Student: What is the target, and where is its site?

Tutor: It is a bacterial globin. The site is a mainly helical surface, rich in aromatic and aliphatic side chains and bordered by loops and charged residues. The structures and binding effects discussed here are inferred by computation, not observed.

Student: The target sequence is MFLIDQIDIYSKLGRHKFIELSTCFYDKVYEDTEPSFRGMFPKDKASAIQNQYEFFIQRMGGPDLYSQRKGHPALRDRHARFAITRAHAEKWLHYMREAMAEVGIPEDILPAMDEFFEDVAYFLQNVGDRKNK

The starting design, a 90-residue minibinder, is MSKKEELKESAEEYVEELKSLRDYYEDREPEAAEGLQLLIDVLEEEIENGELKEKYLGLYKWFADTLKSFRDSGNYDSALIFFSIFGFGN

Here is the predicted structure of the unmutated complex.
């Protein structure tokens, strides 16, 4: 069980703080110049931002806003990749940590969100390693 | 039942659920089925090697529940979008 399951984070942060977080995160990602990292993310930045904060809201005690929307983006013309290097997982986590600090995630909530993002990042890196073997 | 046995039983249930989802997605969003297969392979390996972590079972559950919700609502093409928020499957 994650600490985020023990705290009603959505009630404490509100919808707009999640929007700020995902906006700040993707601003950093879309300014990154490493092609192998940047290529892990779609071309449509606005859609990427909205999809992320809606899934984070759902995960952290908020409403399922993603499923309430109609007309989700169709399949993009891209090849799915399920390999995440340790360096890329750490960069993803680094940008998320910077974003949490910049948007002012409260100190009584920050450790819970940090635990979750760290564990998800390394969980998916570990899963992706099976594809490289 | 010990905690270890409960953890293993839960993991085996998640393997079966992930396999059911993989079979559903295989003809509808094949790349999502590929991502599901990786999750299955890792979880089965963790069961065999006795390397289960309770937190990670929570992640398998979150992924399975989310993709199941997409299946039940007919929004199956959202599975890759969900994976993409972490850079996984983009």
């Amino acid at each position: 069980m994650f600490l985020i399951d023990q705290i009603d984070i959505y009630s404490k942060l509100g919808r707009h703080k999640f929007i700020e977080l995902s906006t700040c995160f993707y601003d950093k990602v879309y300014e990154d110049t490493e092609p192998s990292f940047r290529g892990m993310f779609p071309k449509d930045k606005a859609s990427a931002i909205q999809n992320q904060y809606e899934f984070f809201i759902q995960r952290m005690g908020g409403p399922d806003l993603y499923s309430q929307r109609k007309g989700h983006p169709a399949l993009r013309d891209r090849h799915a990749r399920f390999a995440i290097t340790r360096a890329h997982a750490e960069k993803w986590l680094h940008y998320m940590r910077e974003a949490m600090a910049e948007v002012g995630i409260p100190e009584d909530i920050l450790p819970a969100m940090d635990e979750f993002f760290e564990d998800v990042a390394y969980f998916l890196q570990n899963v992706g390693d099976r594809k490289n073997k | 039942m010990s905690k270890k046995e409960e953890l293993k039983e839960s993991a085996e249930e998640y393997v079966e659920e992930l396999k059911s989802l993989r079979d559903y997605y295989e003809d509808r969003e094949p790349e999502a089925a590929e991502g599901l297969q990786l999750l299955i392979d890792v979880l089965e390996e963790e069961i065999e090697n006795g390397e289960l972590k309770e937190k990670y079972l929570g992640l398998y559950k979150w992924f399975a529940d989310t993709l199941k919700s997409f299946r039940d609502s007919g929004n199956y093409d959202s599975a890759l979008i969900f994976f993409s928020i972490f850079g996984f499957g983009n």

Each candidate modifies the best design so far, the parent sequence. What happens with G35A+I81D in the binder?

Tutor: Predicted affinity rises. In helix 2, A35 rests against target F82, which glycine only grazed. In helix 4, D81 keeps isoleucine's contacts with target N51 and Y66, reaches target F55, hydrogen-bonds to Y66 and forms salt bridges with target K70 and R78. Either the added methyl or the charge pairing could help, and both substitutions enter the parent sequence.

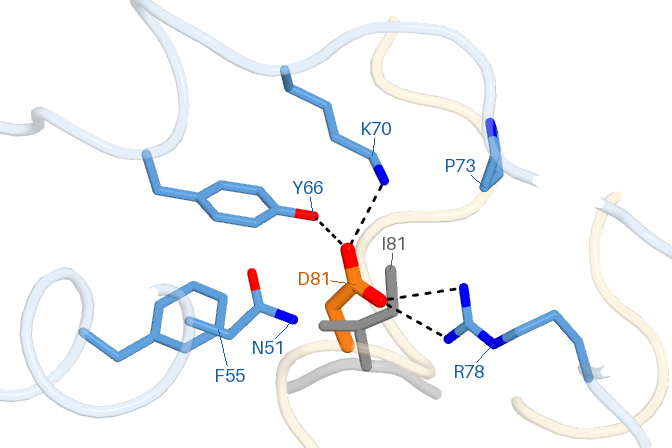
I81D beside target Y66, K70 and R78, with the old side chain gray, the new one orange and target residues blue. Each close-up shows one of several predicted models, with close polar atoms joined by dashes; the text goes by what most predictions agree on, which may be fewer bonds.

Student: What about E31I+G58M+D81V?

Tutor: Predicted affinity rises sharply. In helix 3, M58 lies against target M1 and F2, where glycine offered almost nothing. I31 keeps glutamate's contact with target A80. V81 gives up the salt bridges and hydrogen bond but touches target N51, Y66 and L75. Burying more nonpolar surface may outweigh those losses, though no substitution is isolated. All three carry forward.

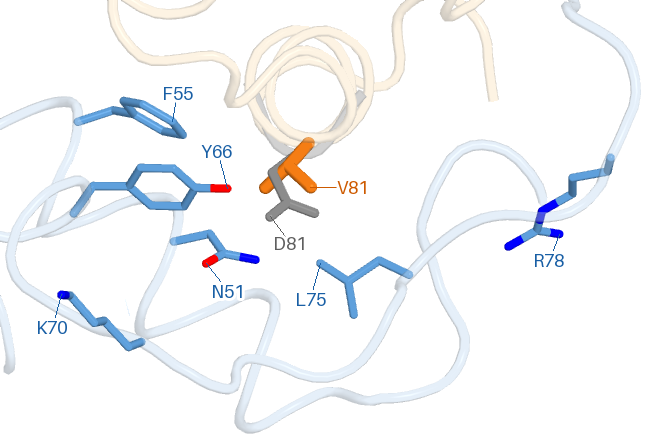
D81V among target N51, Y66, K70, L75 and R78.

Student: How does Y56F+M58E fare?

Tutor: It brings a steep fall in predicted affinity, so the parent sequence stays. Binder F56 retains tyrosine's contacts with target F123 and N126 and adds Y122, but E58 loses target F2 and only brushes M1. Putting a charge where methionine covered that greasy patch is the likelier cost.

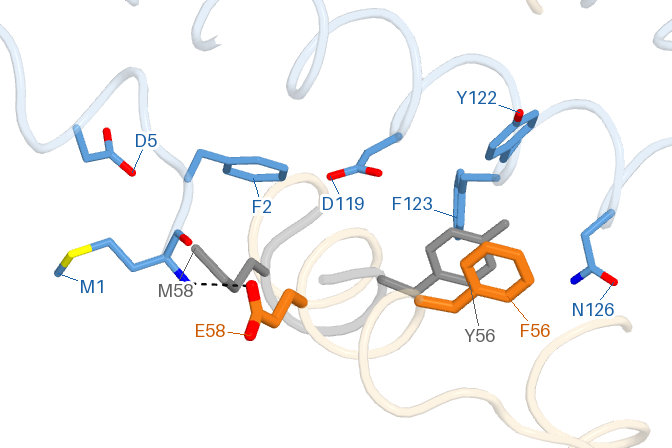
Y56F+M58E near target M1, F2, Y122, F123 and N126.

Student: And F63R+F86Y?

Tutor: Predicted affinity falls heavily, and no reliable bound arrangement emerges. In the parent sequence, binder F63 meets target F123 and L124, while binder F86 nestles against target W92, V120 and L124. These nonpolar surroundings probably accommodate a charge or hydroxyl poorly.

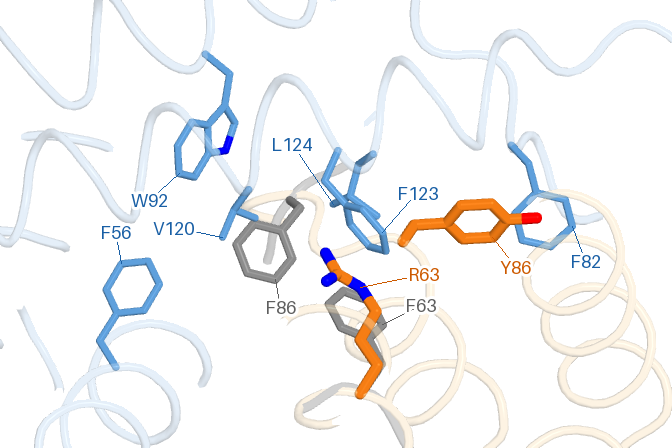
F63R+F86Y laid onto the parent's pose, near target W92, V120, F123 and L124.

Student: What does E46D+E54A+L59F do?

Tutor: The candidate falls far below the parent sequence in predicted affinity. D46 trades a hydrogen bond to target N126 for a salt bridge with R130, and A54 loses a faint touch on target M1. Binder F59 keeps leucine's partners, target F2, D119, V120 and F123, but binder K55 loses target F2 and E115. The ring may be displacing its neighbors.

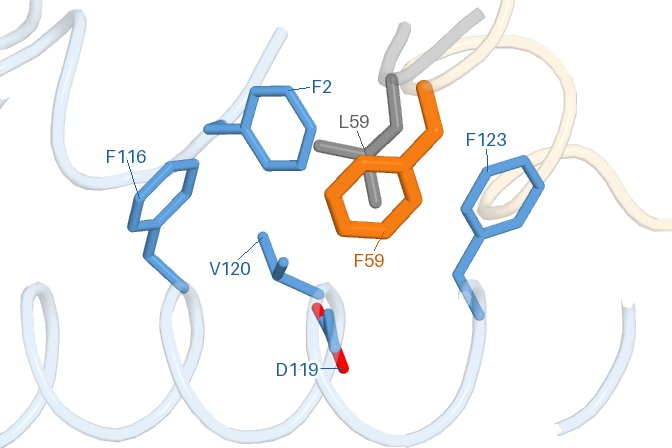
L59F among target F2, D119, V120 and F123.

Student: What about L59I+Y60R+G87L?

Tutor: The fall in predicted affinity is large, and the binder's placement is uncertain. This candidate reshapes binder L59, puts a charge where binder Y60 met target F123, and enlarges a loop glycine lying near target M40, F41, R81 and I84. Any of these could disturb the fit.

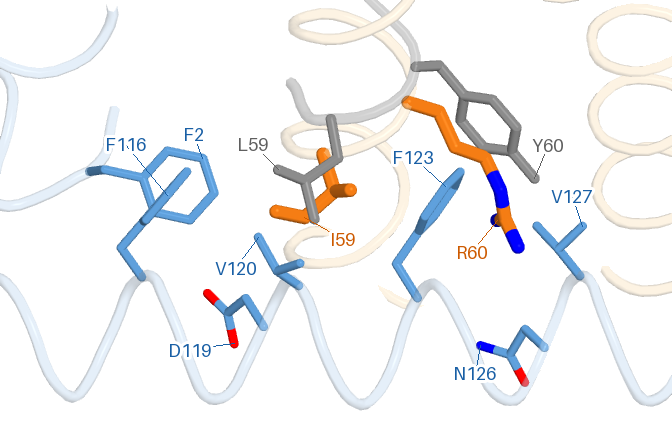
L59I+Y60R near target F2, V120, F123 and V127.

Student: How about D77H+F82Y+N90E?

Tutor: Predicted affinity falls substantially. H77 skims target G71, where aspartate had no lasting contact. Binder Y82 still meets target F55 and adds a backbone hydrogen bond to target Y66. At the binder's tail, E90 loses asparagine's contact with target M40 and only grazes nearby residues. These modest changes do not clearly explain so large a fall.

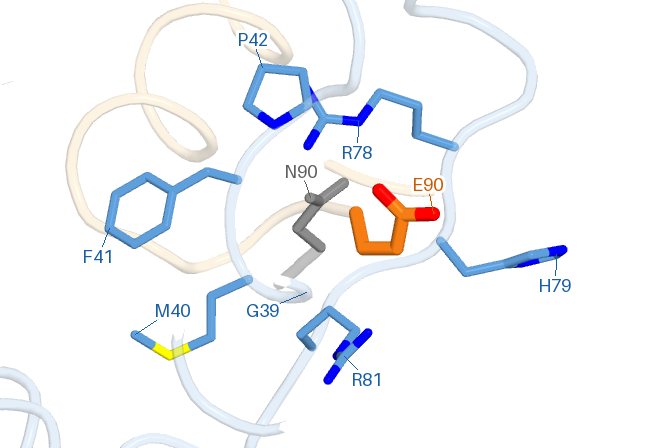
N90E near target M40, R78, H79 and R81.

Student: What happens with Y56F+F82L+F86Y?

Tutor: Predicted affinity falls a long way, and the binder shifts position. Binder F56 again adds target Y122, but binder L82 loses target F55, and binder Y86 keeps target L124 while losing W92 and V120. Both candidates containing F86Y fare badly, suggesting that its hydroxyl fits poorly, although it never appears alone.

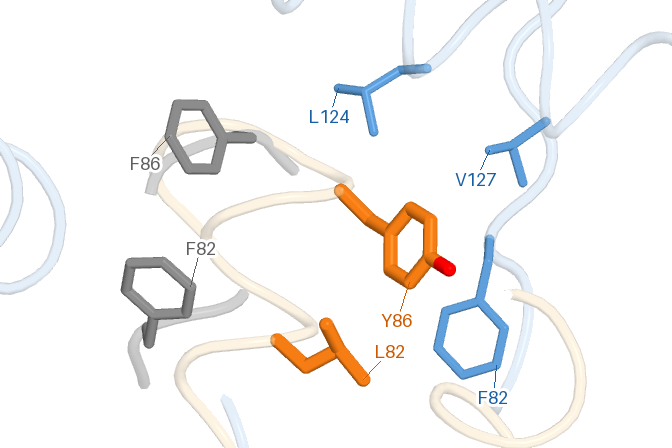
F82L+F86Y with the old binder laid onto the new pose, near target F82, L124 and V127.

Student: And L80Q+G89S+N90A?

Tutor: Predicted affinity falls. Q80 reaches target L75, whereas leucine had no steady partner. S89 keeps the backbone hydrogen bond to target R81 and picks up M40, while A90 leaves M40 and also bonds to R81's backbone. Losses elsewhere, including binder F63's contact with target L124, may offset these gains.

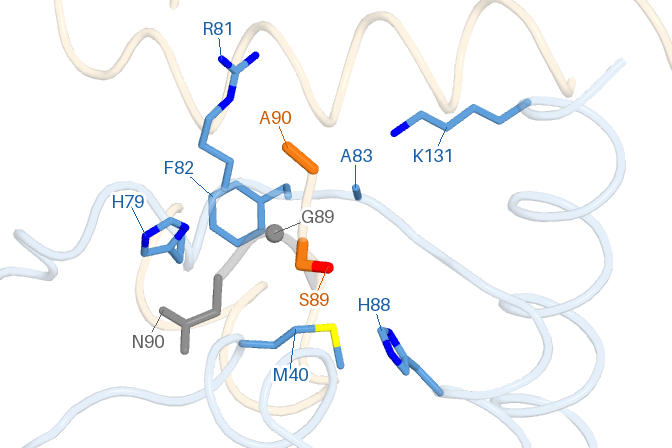
G89S+N90A with the old binder laid onto the new pose, near target M40 and R81.

Student: What does L59A+N90Q give?

Tutor: A large fall in predicted affinity. Binder A59 touches only target F123, giving up F2, D119 and V120. Q90 preserves the contact with target M40 and adds a backbone hydrogen bond to target R78. The space left by shortening leucine seems the more plausible cause.

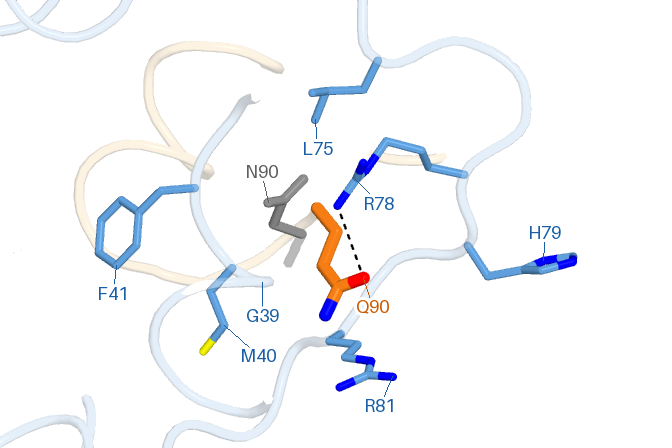
N90Q near target M40, R78 and R81.

Student: How does E34M+S78P+S84G compare?

Tutor: Predicted affinity falls far short of the parent's. M34 only grazes target F82, which glutamate lay against. P78 loses serine's contact and hydrogen bond with target Y66, and proline may also distort helix 4. Binder position 84 makes only glancing contacts as either serine or glycine.

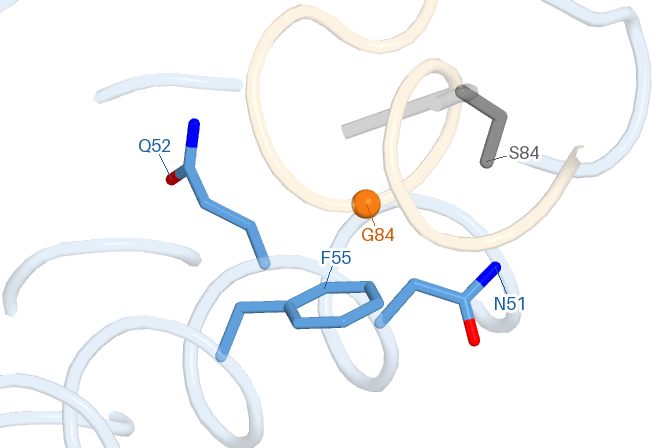
S84G with the old binder laid onto the new pose, near target N51, Q52 and F55.

Student: What about Y60W+V81F?

Tutor: Here predicted affinity falls steeply. Binder W60 meets target F123, as tyrosine did. Binder F81 keeps target N51 and Y66, exchanges L75 for A74, and adds a backbone hydrogen bond to Y66. Elsewhere, binder L39 loses target F123 and binder K55 loses target F2, so the bigger rings may be unsettling the fit.

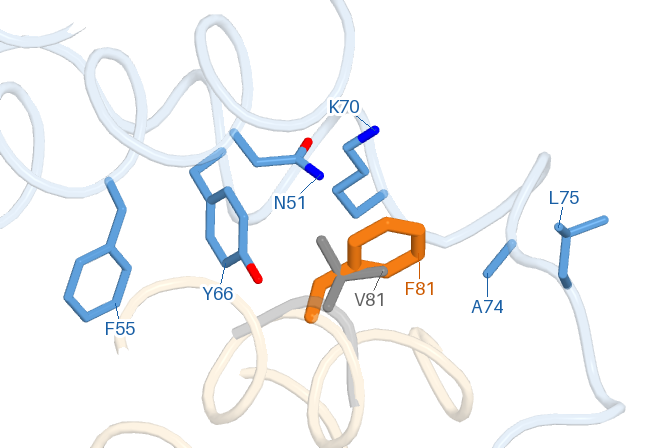
V81F among target N51, Y66, A74 and L75.

Student: And K55F+L59M?

Tutor: Predicted affinity falls. Binder M59 keeps all of leucine's partners. The phenylalanine at binder position 55 lies against target D119, Y122 and F123, abandoning lysine's contact with target F2 and salt bridge with E115. Lysine plausibly suits this acidic edge better, though methionine may share the blame.

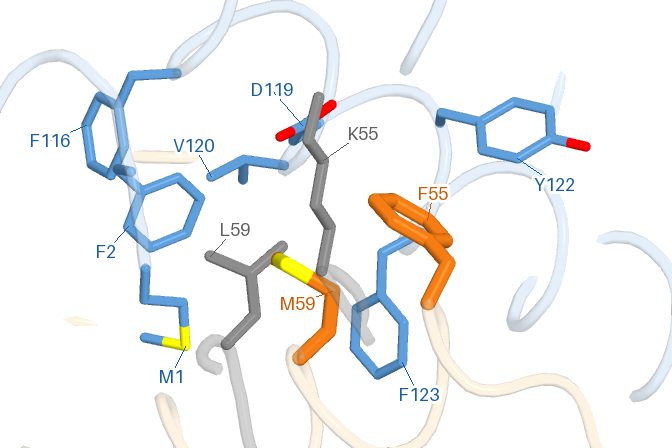
K55F+L59M near target F2, D119, Y122 and F123.

Student: What happens with Y56Q+L80E+I85T?

Tutor: This candidate's predicted affinity falls despite new polar contacts. Q56 hydrogen-bonds to the backbone of target D119 and keeps F123, exchanging N126 for Y122. E80 gains salt bridges with target R76 and R78. But T85 touches only target Q52, losing isoleucine's contacts with target N51, F55 and F56 and its backbone hydrogen bonds to Q52 and W92. Threonine may be too small and polar for that pocket.

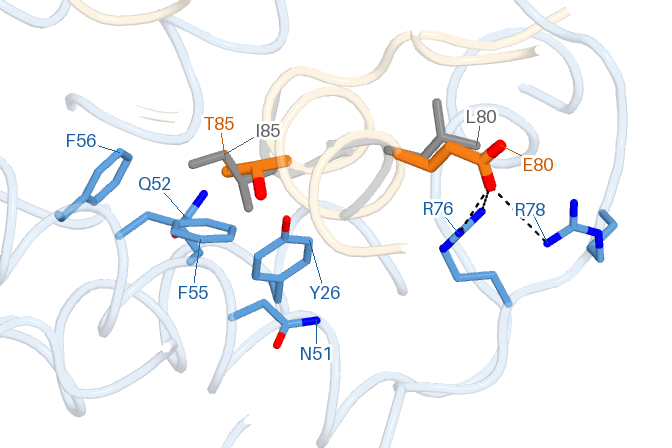
L80E+I85T near target Q52, F55, F56, R76 and R78.

Student: How does L59I+Y60F+F82M do?

Tutor: Predicted affinity falls greatly, although the substitutions look conservative. Binder I59 and F60 keep their predecessors' partners, and binder M82 still meets target F55 while adding a backbone hydrogen bond to target Y66. Binder F70 loses target F55 and binder K55 loses target F2, but the contacts leave the size of the fall unexplained.

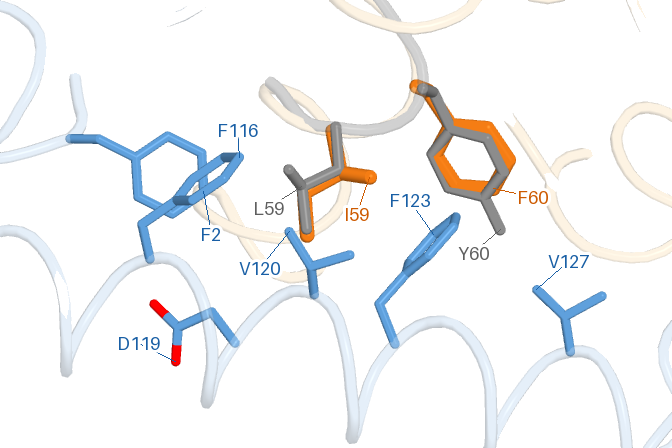
L59I+Y60F near target F2, D119, V120 and F123.

Student: What about E45Q+E46Y+I85F?

Tutor: Predicted affinity falls sharply, with no dependable model of the complex. In the parent sequence, binder E45 only brushes target R130, binder E46 hydrogen-bonds to target N126, and binder I85 fits among target N51, Q52, F55 and F56. A ring could overfill that pocket, though the helix 2 substitutions may also contribute.

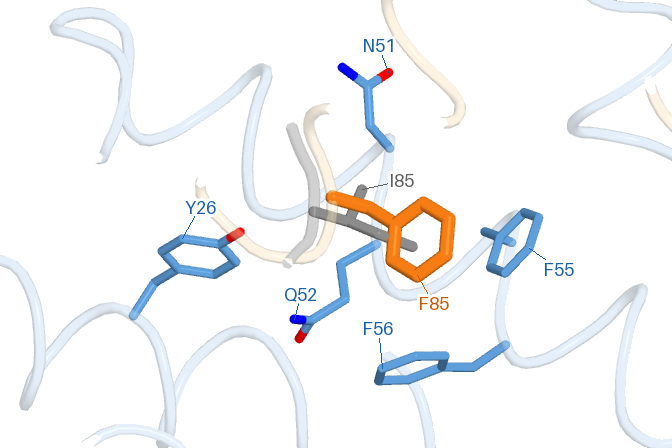
I85F near target Y26, N51, Q52, F55 and F56.

Student: And L59Y+F86I+G87A?

Tutor: There is a large fall in predicted affinity, and the docking is too uncertain to assign contacts. Tyrosine brings bulk and a hydroxyl to leucine's place beside target F2 and V120, isoleucine removes the ring beside target W92, and alanine may restrict the binder's loop. Their effects cannot be separated.

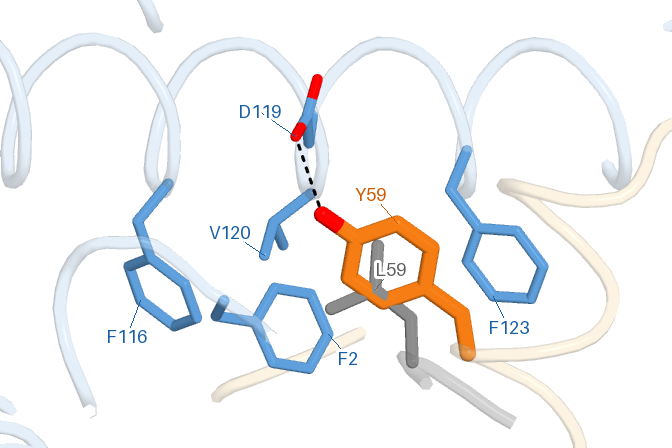
L59Y among target F2, F116, D119, V120 and F123.

Student: Which design is best overall?

Tutor: The one from the second candidate, with predicted affinity far above the start and a confidently modelled interface. Relative to the start it carries E31I+G35A+G58M+I81V, and its sequence is MSKKEELKESAEEYVEELKSLRDYYEDREPIAAEALQLLIDVLEEEIENGELKEKYLMLYKWFADTLKSFRDSGNYDSALVFFSIFGFGN

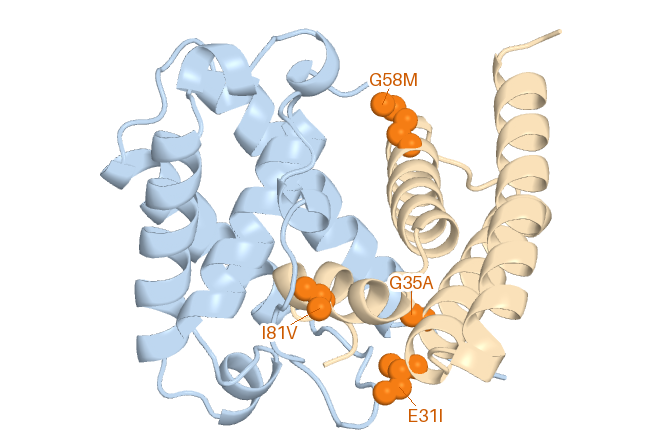
The final complex, with the target pale blue, the binder pale orange and side chains that differ from the start as orange spheres.

Student: So what does this target want from a binder?

Tutor: The predictions favor a broad, closely fitted nonpolar face. On binder helix 3, that means M58 against target M1 and F2, L59 between target F2, V120 and F123, and aromatic Y56, Y60 and F63 around target F123. Binder W62 and F70 extend this face to target F116 and F55, respectively. On binder helix 2, I31 meets target A80, A35 and L38 meet target F82, and L39 and V42 meet target V127.

On binder helix 4, they favor compact V81 by target Y66 and L75, F82 and I85 by target F55, and F86 by target W92, V120 and L124. The binder's loop adds F88 against target F82, I84, L124 and V127. Polar groups suit the edges, where binder K55 pairs with target E115, binder S78 with target Y66 and binder E46 with target N126.

They discourage charge at binder positions 58, 60 and 63, tyrosine at 86, proline at 78, and reshaping L59 or I85. Because substitutions always come in groups, these preferences are inferences, but extra salt bridges generally do not make up for lost nonpolar contact in these predictions.